Client: A phenylalanine near the C terminus is the only aromatic residue in this site on my target, the chaperone NapD from Reichenbachiella sp. I have an 83-residue minibinder against it.

The target sequence is: MPISSFLAIPKQDQLTQLTDQIALFPECDALPSTNKDLLVVVTETKDNQAEETLLEKINALDCLEQLTMVSGFKDNN

The starting design is: SLAERVMREIDSLMAMAKESEHLGPEEKEKLVESIVNALNEIIEKYKNNPDLKEAVDTAETYHLALSMKLEKLKKFVARKKAQ

The predicted pose of the binder on its target:
Amino acid sequence: MPISSFLAIPKQDQLTQLTDQIALFPECDALPSTNKDLLVVVTETKDNQAEETLLEKINALDCLEQLTMVSGFKDNN
Amino acid sequence: SLAERVMREIDSLMAMAKESEHLGPEEKEKLVESIVNALNEIIEKYKNNPDLKEAVDTAETYHLALSMKLEKLKKFVARKKAQ
């Protein structure tokens, strides 16, 4: 049963909308960061395939700029 | 620089959190909890240094993300022990 955490970066001025959209997923718990314009999201799904399906839905949200798994934010360059 | 060393320490802790995904739930809970504690120590050590504000903000964000994950892990482990 995967339990994963993510940083969800909203598009400009859309943190509230992103929070409301993420809250519609029963697999998700979310809290806004106090220091950054982003939402911390924790997911719990029954298996890895359910997690992948959930992430596809989250990545499709118009209010989302970027979804990053919490495993390090070293640059990709 | 000090900022680069602190960021590398934070990155090392997050790499350990990623490696914890291979552990059983009780071992994962213990490791994630130790990482949460280590992030808190970084936050407390450097919170008053304005040159490290970005590093501290990053550690605070990761601390929140892992603390929320840890709470779900603790509930899962407790349910398994109750069976």
């Amino acid at each position: 049963m995967p339990i994963s955490s993510f940083l969800a970066i909203p598009k400009q001025d859309q943190l509230t909308q992103l929070t409301d959209q993420i809250a519609l997923f029963p697999e998700c718990d979310a809290l806004p960061s106090t220091n950054k314009d982003l939402l911390v999201v924790v997911t719990e799904t029954k298996d890895n395939q359910a997690e992948e399906t959930l992430l596809e839905k989250i990545n499709a949200l118009d209010c989302l700029e970027q979804l990053t798994m919490v495993s390090g934010f070293k640059d990709n360059n | 620089s000090l900022a680069e060393r602190v960021m590398r320490e934070i990155d090392s802790l997050m790499a350990m959190a990623k490696e914890s995904e291979h552990l059983g739930p009780e071992e994962k809970e213990k490791l994630v909890e130790s990482i949460v504690n280590a992030l808190n120590e970084i936050i407390e050590k450097y919170k008053n240094n304005p040159d490290l504000k970005e590093a501290v903000d990053t550690a605070e964000t990761y601390h929140l993300a892992l603390s929320m994950k840890l709470e779900k892990l603790k509930k899962f482990v407790a349910r398994k022990k109750a069976q």

How do they meet?

Consultant: All structures and binding outcomes here come from computation, not measurement. The binder lays helix 3 across the target's strands. Binder Tyr62 meets that phenylalanine, Phe73, while binder Leu64 and Met68 cover a nonpolar patch around target Val40, and binder Lys72 pairs with target Asp29 and Glu44. Each variant is built on, and compared with, the best so far, which I call the working design.

Client: What does Glu41Asn do, in the binder's helix 2?

Consultant: It is predicted to be harmless but no help, so the working design stays. Neither side chain keeps a steady contact with the target, which probably explains why removing the charge matters little.

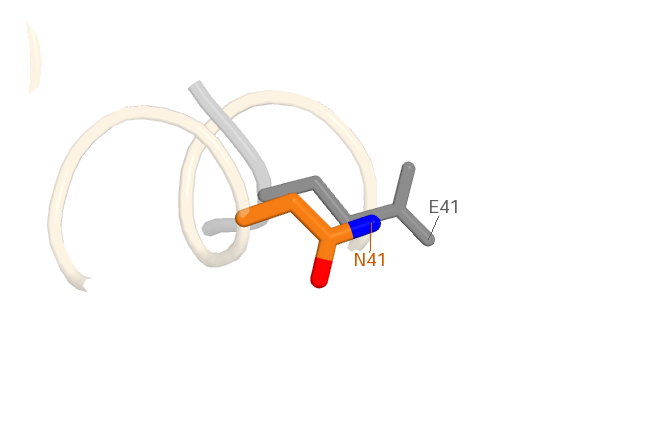
Binder Glu41Asn, with the old side chain gray and the new one orange; target residues, blue in close-ups, are too distant to appear here. Here and below, any dashes link polar atoms that lie close in one sampled model; the discussion ignores those that don't recur across predictions.

Client: And Tyr62Asn, in helix 3?

Consultant: That is a predicted loss. The tyrosine rests against target Val70 and Phe73 and hydrogen-bonds to the Phe73 backbone. With asparagine, the binder has no reliable placement. A short amide probably supplies neither the ring's surface nor its reach, and Tyr62 stays.

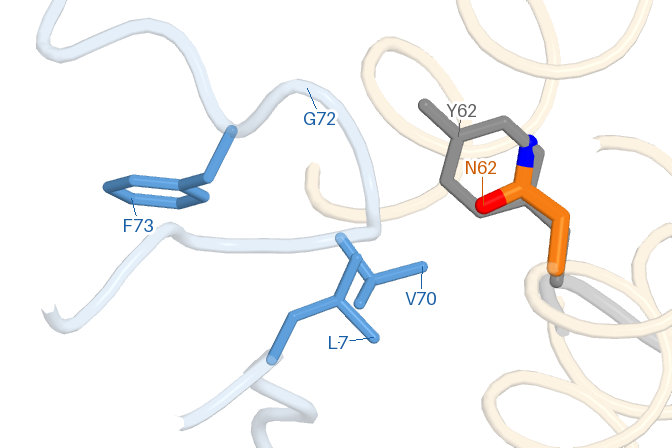
Binder Tyr62Asn beside target Leu7, Val70, Gly72 and Phe73.

Client: What about Met68Asp with Lys72Glu?

Consultant: A large predicted loss, with no trustworthy bound arrangement. Binder Met68 covers target Ala30, Leu31, Val40 and Val42, and Lys72 forms salt bridges to target Asp29 and Glu44. The pair would plausibly bury a charge and set acid against acid, though I cannot divide the blame.

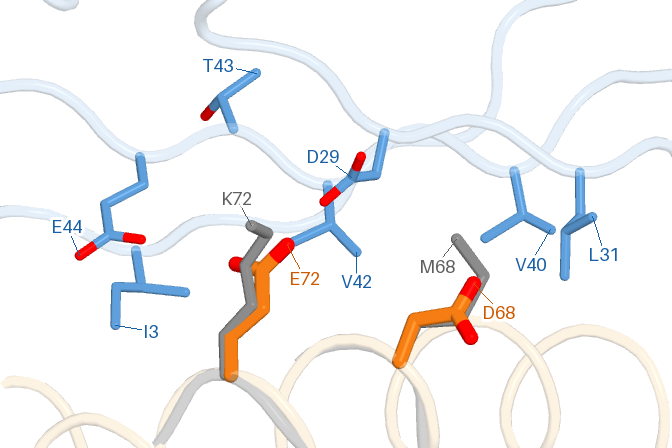
Binder Met68Asp and Lys72Glu, laid onto the earlier pose, with target Asp29, Leu31, Val40, Val42 and Glu44.

Client: How does Thr61Ile fare?

Consultant: It is predicted to be helpful and enters the working design. On helix 3, threonine touches target Leu7 and Leu38. Isoleucine keeps both and also reaches Asn35 and Lys36. Trading a hydroxyl for more hydrocarbon likely suits a spot bordered by leucines.

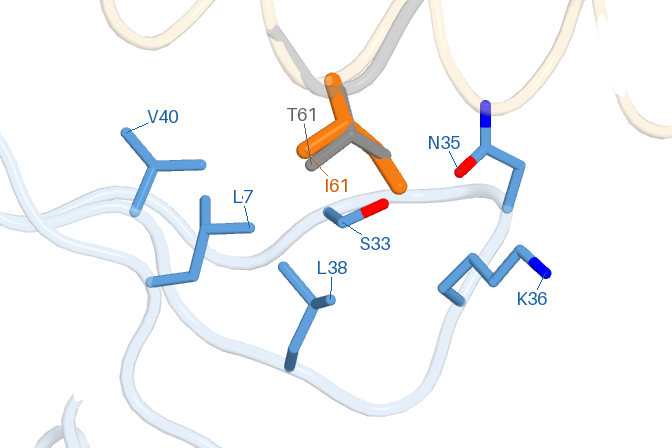
Binder Thr61Ile among target Leu7, Asn35, Lys36 and Leu38.

Client: Suppose Asp57Leu and Met68Val come together, both in helix 3?

Consultant: The result is a predicted loss, so neither stays. Binder Leu57 adds target Lys36 to the existing Asn35 contact, but Val68 retains only Leu31 and Val42, giving up Asp29, Ala30 and Val40. Binder Glu60 also loses its hydrogen bond to Asn35. Valine may be too short, although the pairing leaves that unproven.

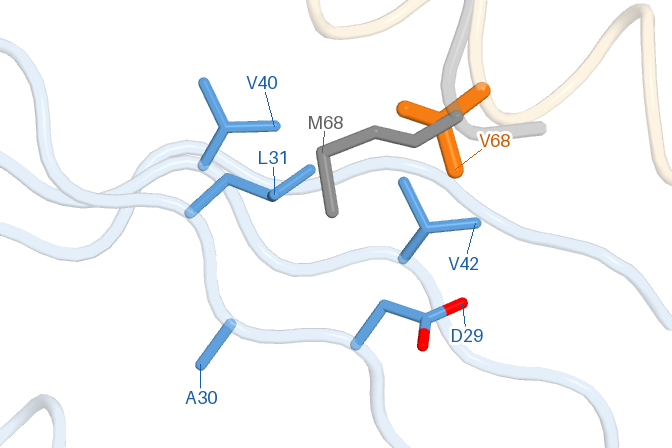
Binder Met68Val facing target Asp29, Ala30, Leu31, Val40 and Val42.

Client: What happens with Glu21Ile, in the loop after helix 1?

Consultant: It is predicted to be harmful and is dropped. Glutamate has no steady target partner at this stage. Isoleucine touches target Lys74, but binder Tyr62 loses its packing against target Phe73. A new contact may cost a more useful one elsewhere.

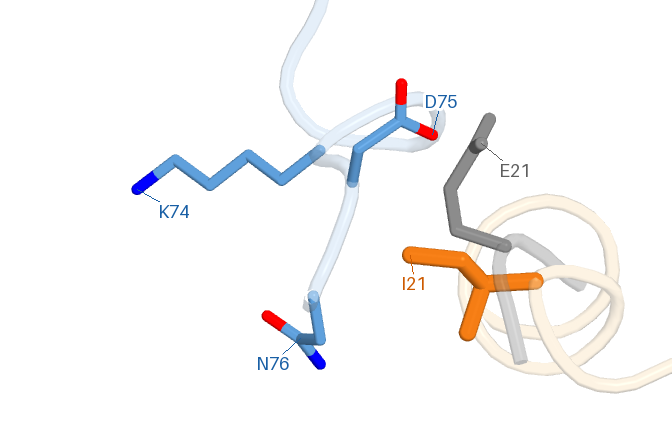
Binder Glu21Ile near target Lys74, Asp75 and Asn76.

Client: And Leu64Phe, back on helix 3?

Consultant: The predicted loss is large. Leucine fits against target Leu31 and Val40, whereas the variant cannot be placed with confidence. Both side chains are nonpolar, so the likely trouble is the bulk and rigidity of the ring.

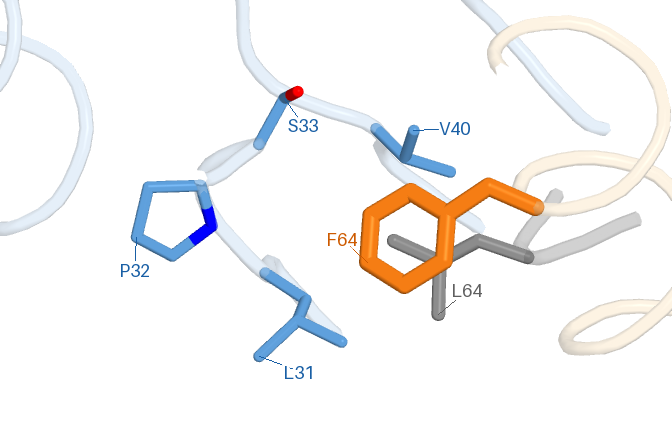
Binder Leu64Phe with target Leu31, Pro32, Ser33 and Val40.

Client: Does Phe76Tyr change anything?

Consultant: It is predicted to be neutral, and phenylalanine stays. Either ring, late in helix 3, lies against target Met1, and the added hydroxyl finds no new partner.

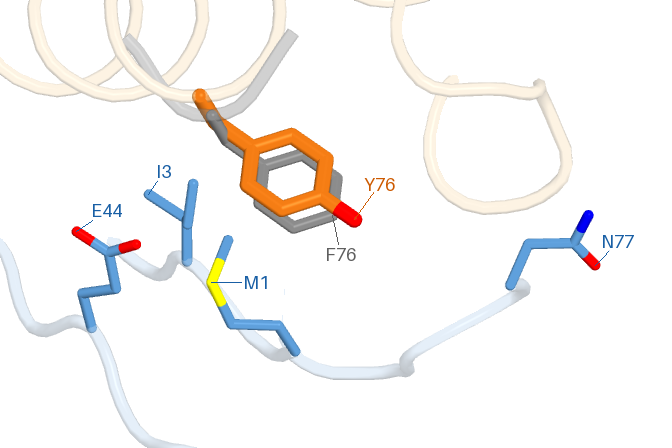
Binder Phe76Tyr near target Met1, Ile3, Glu44 and Asn77.

Client: What of Leu64Val?

Consultant: That gives a predicted loss. Valine holds target Val40 but lets go of Leu31, and binder Asp57 and Met68 lose target Asn35 and Ala30, respectively. Leucine stays, apparently well sized between a valine that falls short and a phenylalanine that crowds.

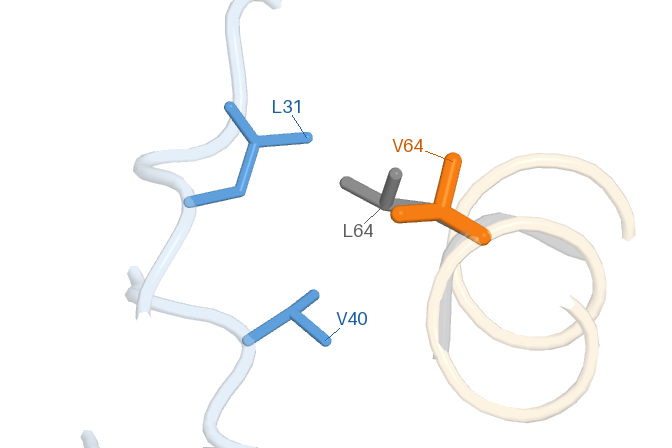
Binder Leu64Val opposite target Leu31 and Val40.

Client: How about Asp57Gln?

Consultant: The prediction is essentially unchanged, so it is not adopted. Both residues touch target Asn35, suggesting that the charge is dispensable. Binder Tyr62 and Leu73 slip from target Phe73 and Ile3 without evident cost, so that same Tyr62 contact is unlikely to explain Glu21Ile by itself.

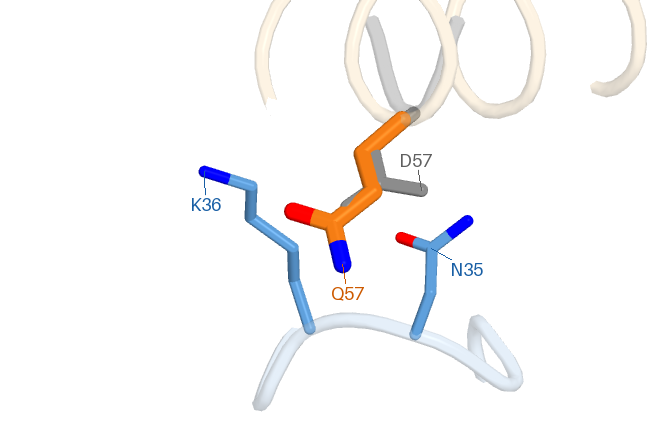
Binder Asp57Gln beside target Asn35 and Lys36.

Client: And Asp57Leu paired with Met68Phe?

Consultant: Together they are predicted to be very harmful. Binder Asp57 normally meets target Asn35 while Met68 spreads over the patch around Val40, but this variant has no dependable placement. It differs from the earlier Asp57Leu pair only at position 68, so a rigid ring seems to fit there even less well than valine.

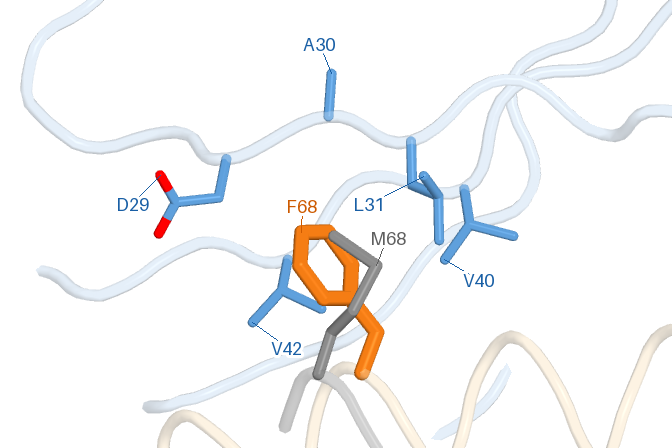
Binder Met68Phe with target Asp29, Ala30, Leu31, Val40 and Val42.

Client: What comes of Lys18His in helix 1, with Ser20Ala in the following loop?

Consultant: A large predicted gain, and both join the working design. Their own contacts do not explain it: Lys18 touches target Ser71, while His18, Ser20 and Ala20 have no steady partner. Elsewhere, binder Glu21 and Lys69 gain hydrogen bonds to Ser71, and Glu21 meets target Gly72, though Tyr62 loses its packing with Phe73. The loop may settle differently, but neither substitution can be credited alone.

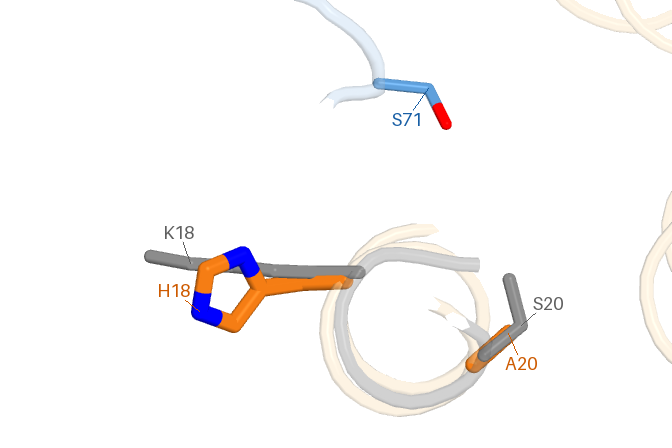
Binder Lys18His and Ser20Ala with target Ser71.

Client: How do Lys72Arg and Arg79Val do, toward the end of helix 3?

Consultant: They bring a predicted loss and are set aside. Arg72 keeps the salt bridges to target Asp29 and Glu44, but its packing shrinks to Ile3 alone. Val79 cannot replace the bridge from Arg79 to Glu44, and binder Leu73 leaves Ile3. Either substitution could contribute.

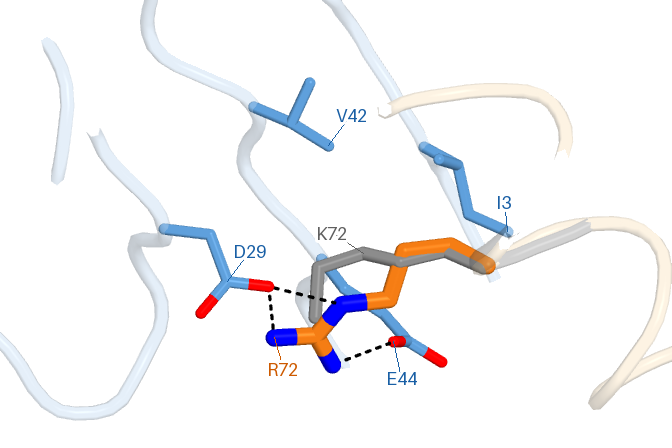
Binder Lys72Arg among target Ile3, Asp29, Val42 and Glu44.

Client: What about Ala65Trp with Phe76Thr?

Consultant: This pair is predicted to be very harmful, and how it would sit is uncertain. Binder Ala65 lies close against target Val70, probably leaving no room for tryptophan. Threonine also removes the ring that meets target Met1, and the two effects cannot be separated.

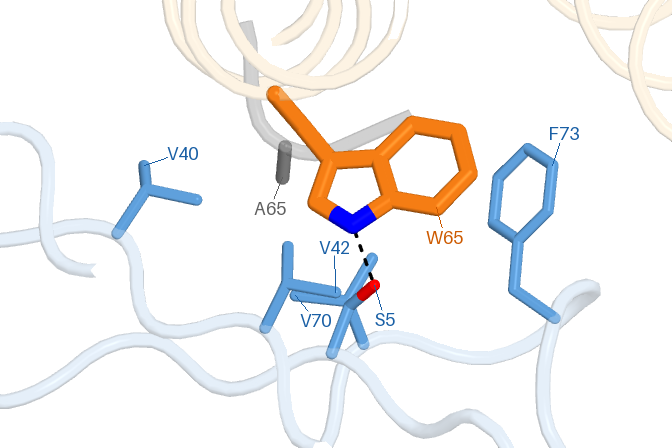
Binder Ala65Trp facing target Ser5, Val40, Val42, Val70 and Phe73.

Client: And Lys69His, in the middle of helix 3?

Consultant: It yields a predicted gain and is carried forward. Histidine preserves lysine's hydrogen bonds to the target's Ile3 backbone and Ser71, while extending its packing to Ser4, Ser5 and Gly72. A compact polar ring seems to suit these small residues. Binder Ala17, His18 and Pro25 also pick up target Ser71, Met69 and Phe73, respectively, although Glu21 loses its bond to Ser71.

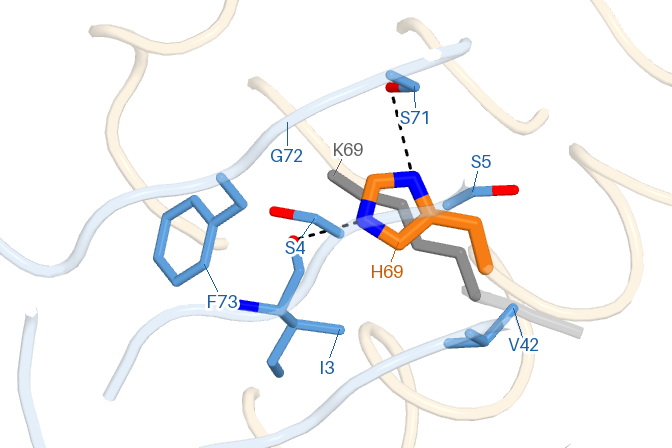
Binder Lys69His among target Ile3, Ser4, Ser5, Ser71 and Gly72.

Client: What does Lys72Arg do alone?

Consultant: Here it is predicted to be harmless, though lysine stays. Arginine keeps target Val42 and the Glu44 salt bridge, while losing Ile3 and Asp29. Retaining a positive charge by Glu44 may be enough in this working design.

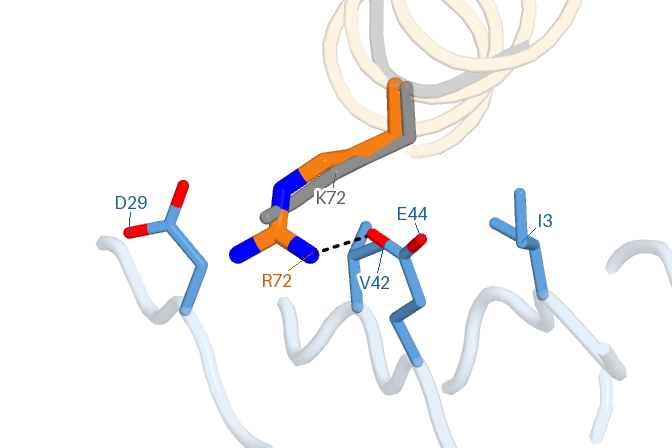
Binder Lys72Arg beside target Ile3, Asp29, Val42 and Glu44.

Client: And the loop substitution Leu23Phe together with Arg79Val?

Consultant: There is no clear predicted change, and neither is kept. Either residue at binder position 23 only grazes target Phe73. The Arg79 bridge to target Glu44 and the Ala17 bond to Ser71 disappear, while binder Glu21 gains a bridge to target Lys74, which may compensate.

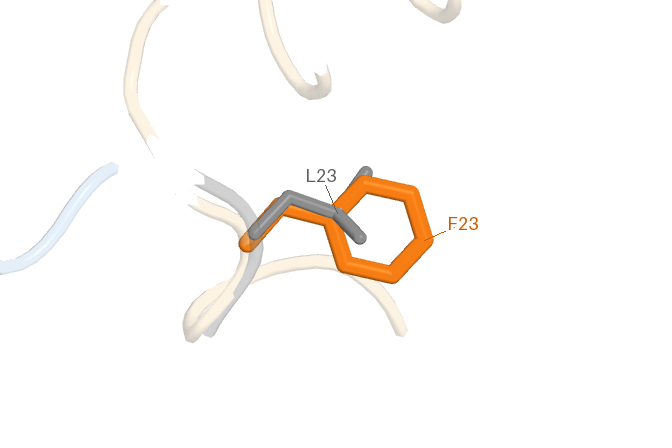
Binder Leu23Phe, with no target residue near enough to draw.

Client: What follows from Glu60Ile with Ala65Gly?

Consultant: A predicted loss, leaving the working design as it is. Ile60 merely brushes target Asn35, where glutamate makes a hydrogen bond, and binder Asp57 loses Asn35 too. Gly65 keeps the backbone bond to target Ser5 but lacks the methyl that touches Val40 and Val70. Glycine also tends to loosen helices, so both substitutions are suspects.

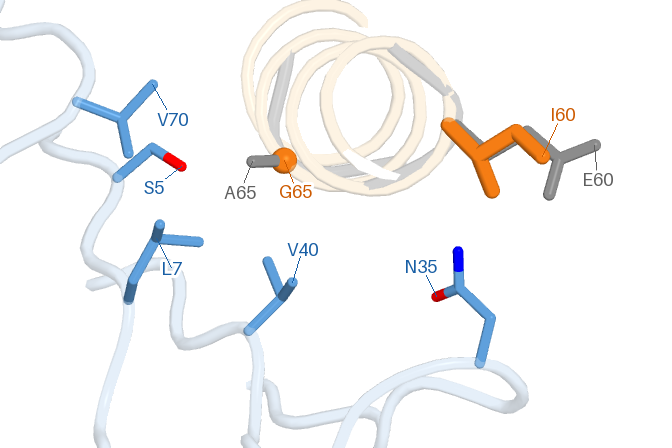
Binder Ala65Gly and Glu60Ile with target Ser5, Leu7, Asn35, Val40 and Val70.

Client: How does Ile61Trp turn out?

Consultant: It carries a large predicted loss. Tryptophan hydrogen-bonds to target Asn35 and still touches Lys36 and Leu38, but gives up Leu7, which binder Tyr62 now meets. The backbone bonds from binder Ala17 to target Ser71 and from Ala65 to Ser5 vanish, as does the Asp57 contact with Asn35. The big ring probably shifts the binder on the strands.

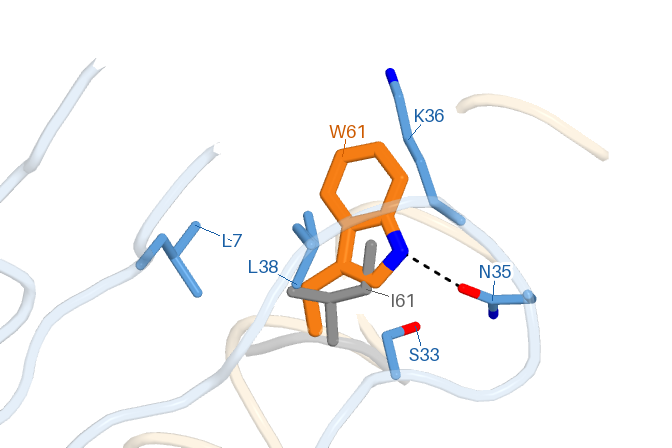
Binder Ile61Trp among target Leu7, Ser33, Asn35, Lys36 and Leu38.

Client: Which design is best overall?

Consultant: The one carrying Thr61Ile, Lys18His, Ser20Ala and Lys69His. It shows a large predicted gain over the start, and its interface is modelled with confidence.

Its sequence is: SLAERVMREIDSLMAMAHEAEHLGPEEKEKLVESIVNALNEIIEKYKNNPDLKEAVDTAEIYHLALSMHLEKLKKFVARKKAQ

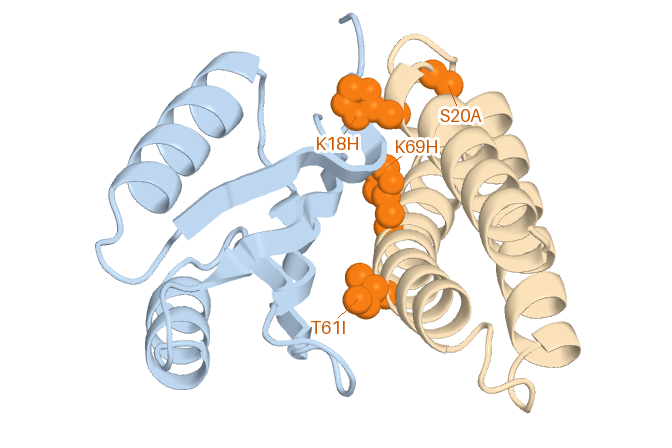
The whole final complex, with the target pale blue, the binder pale orange and the side chains that differ from the start as orange spheres.

Client: So what does this target want from a binder?

Consultant: The predictions favor a helix whose nonpolar side chains are closely sized to the target's strands. That means binder Ile61 by target Leu7 and Leu38, Leu64 on Val40, a small Ala65 by Val40 and Val70, and a flexible Met68 across Leu31, Val40 and Val42. Tyrosine is preferred to asparagine at binder position 62, although it makes no steady target contact in the final complex.

Around that core, they favor matched polar partners: binder His69 by target Ser71 and the Ile3 backbone, a positive residue at 72 facing Asp29 and Glu44, and possibly Glu60 for Asn35. Binder His18 and Ala20 are favored as a pair, perhaps acting indirectly.

They argue against large rings at binder positions 61 and 64, shortening Leu64, and isoleucine at 21. From paired substitutions, they also disfavor glycine or tryptophan at 65, valine or phenylalanine at 68, and acids at 68 and 72. On this surface, fit appears to count for more than added nonpolar bulk.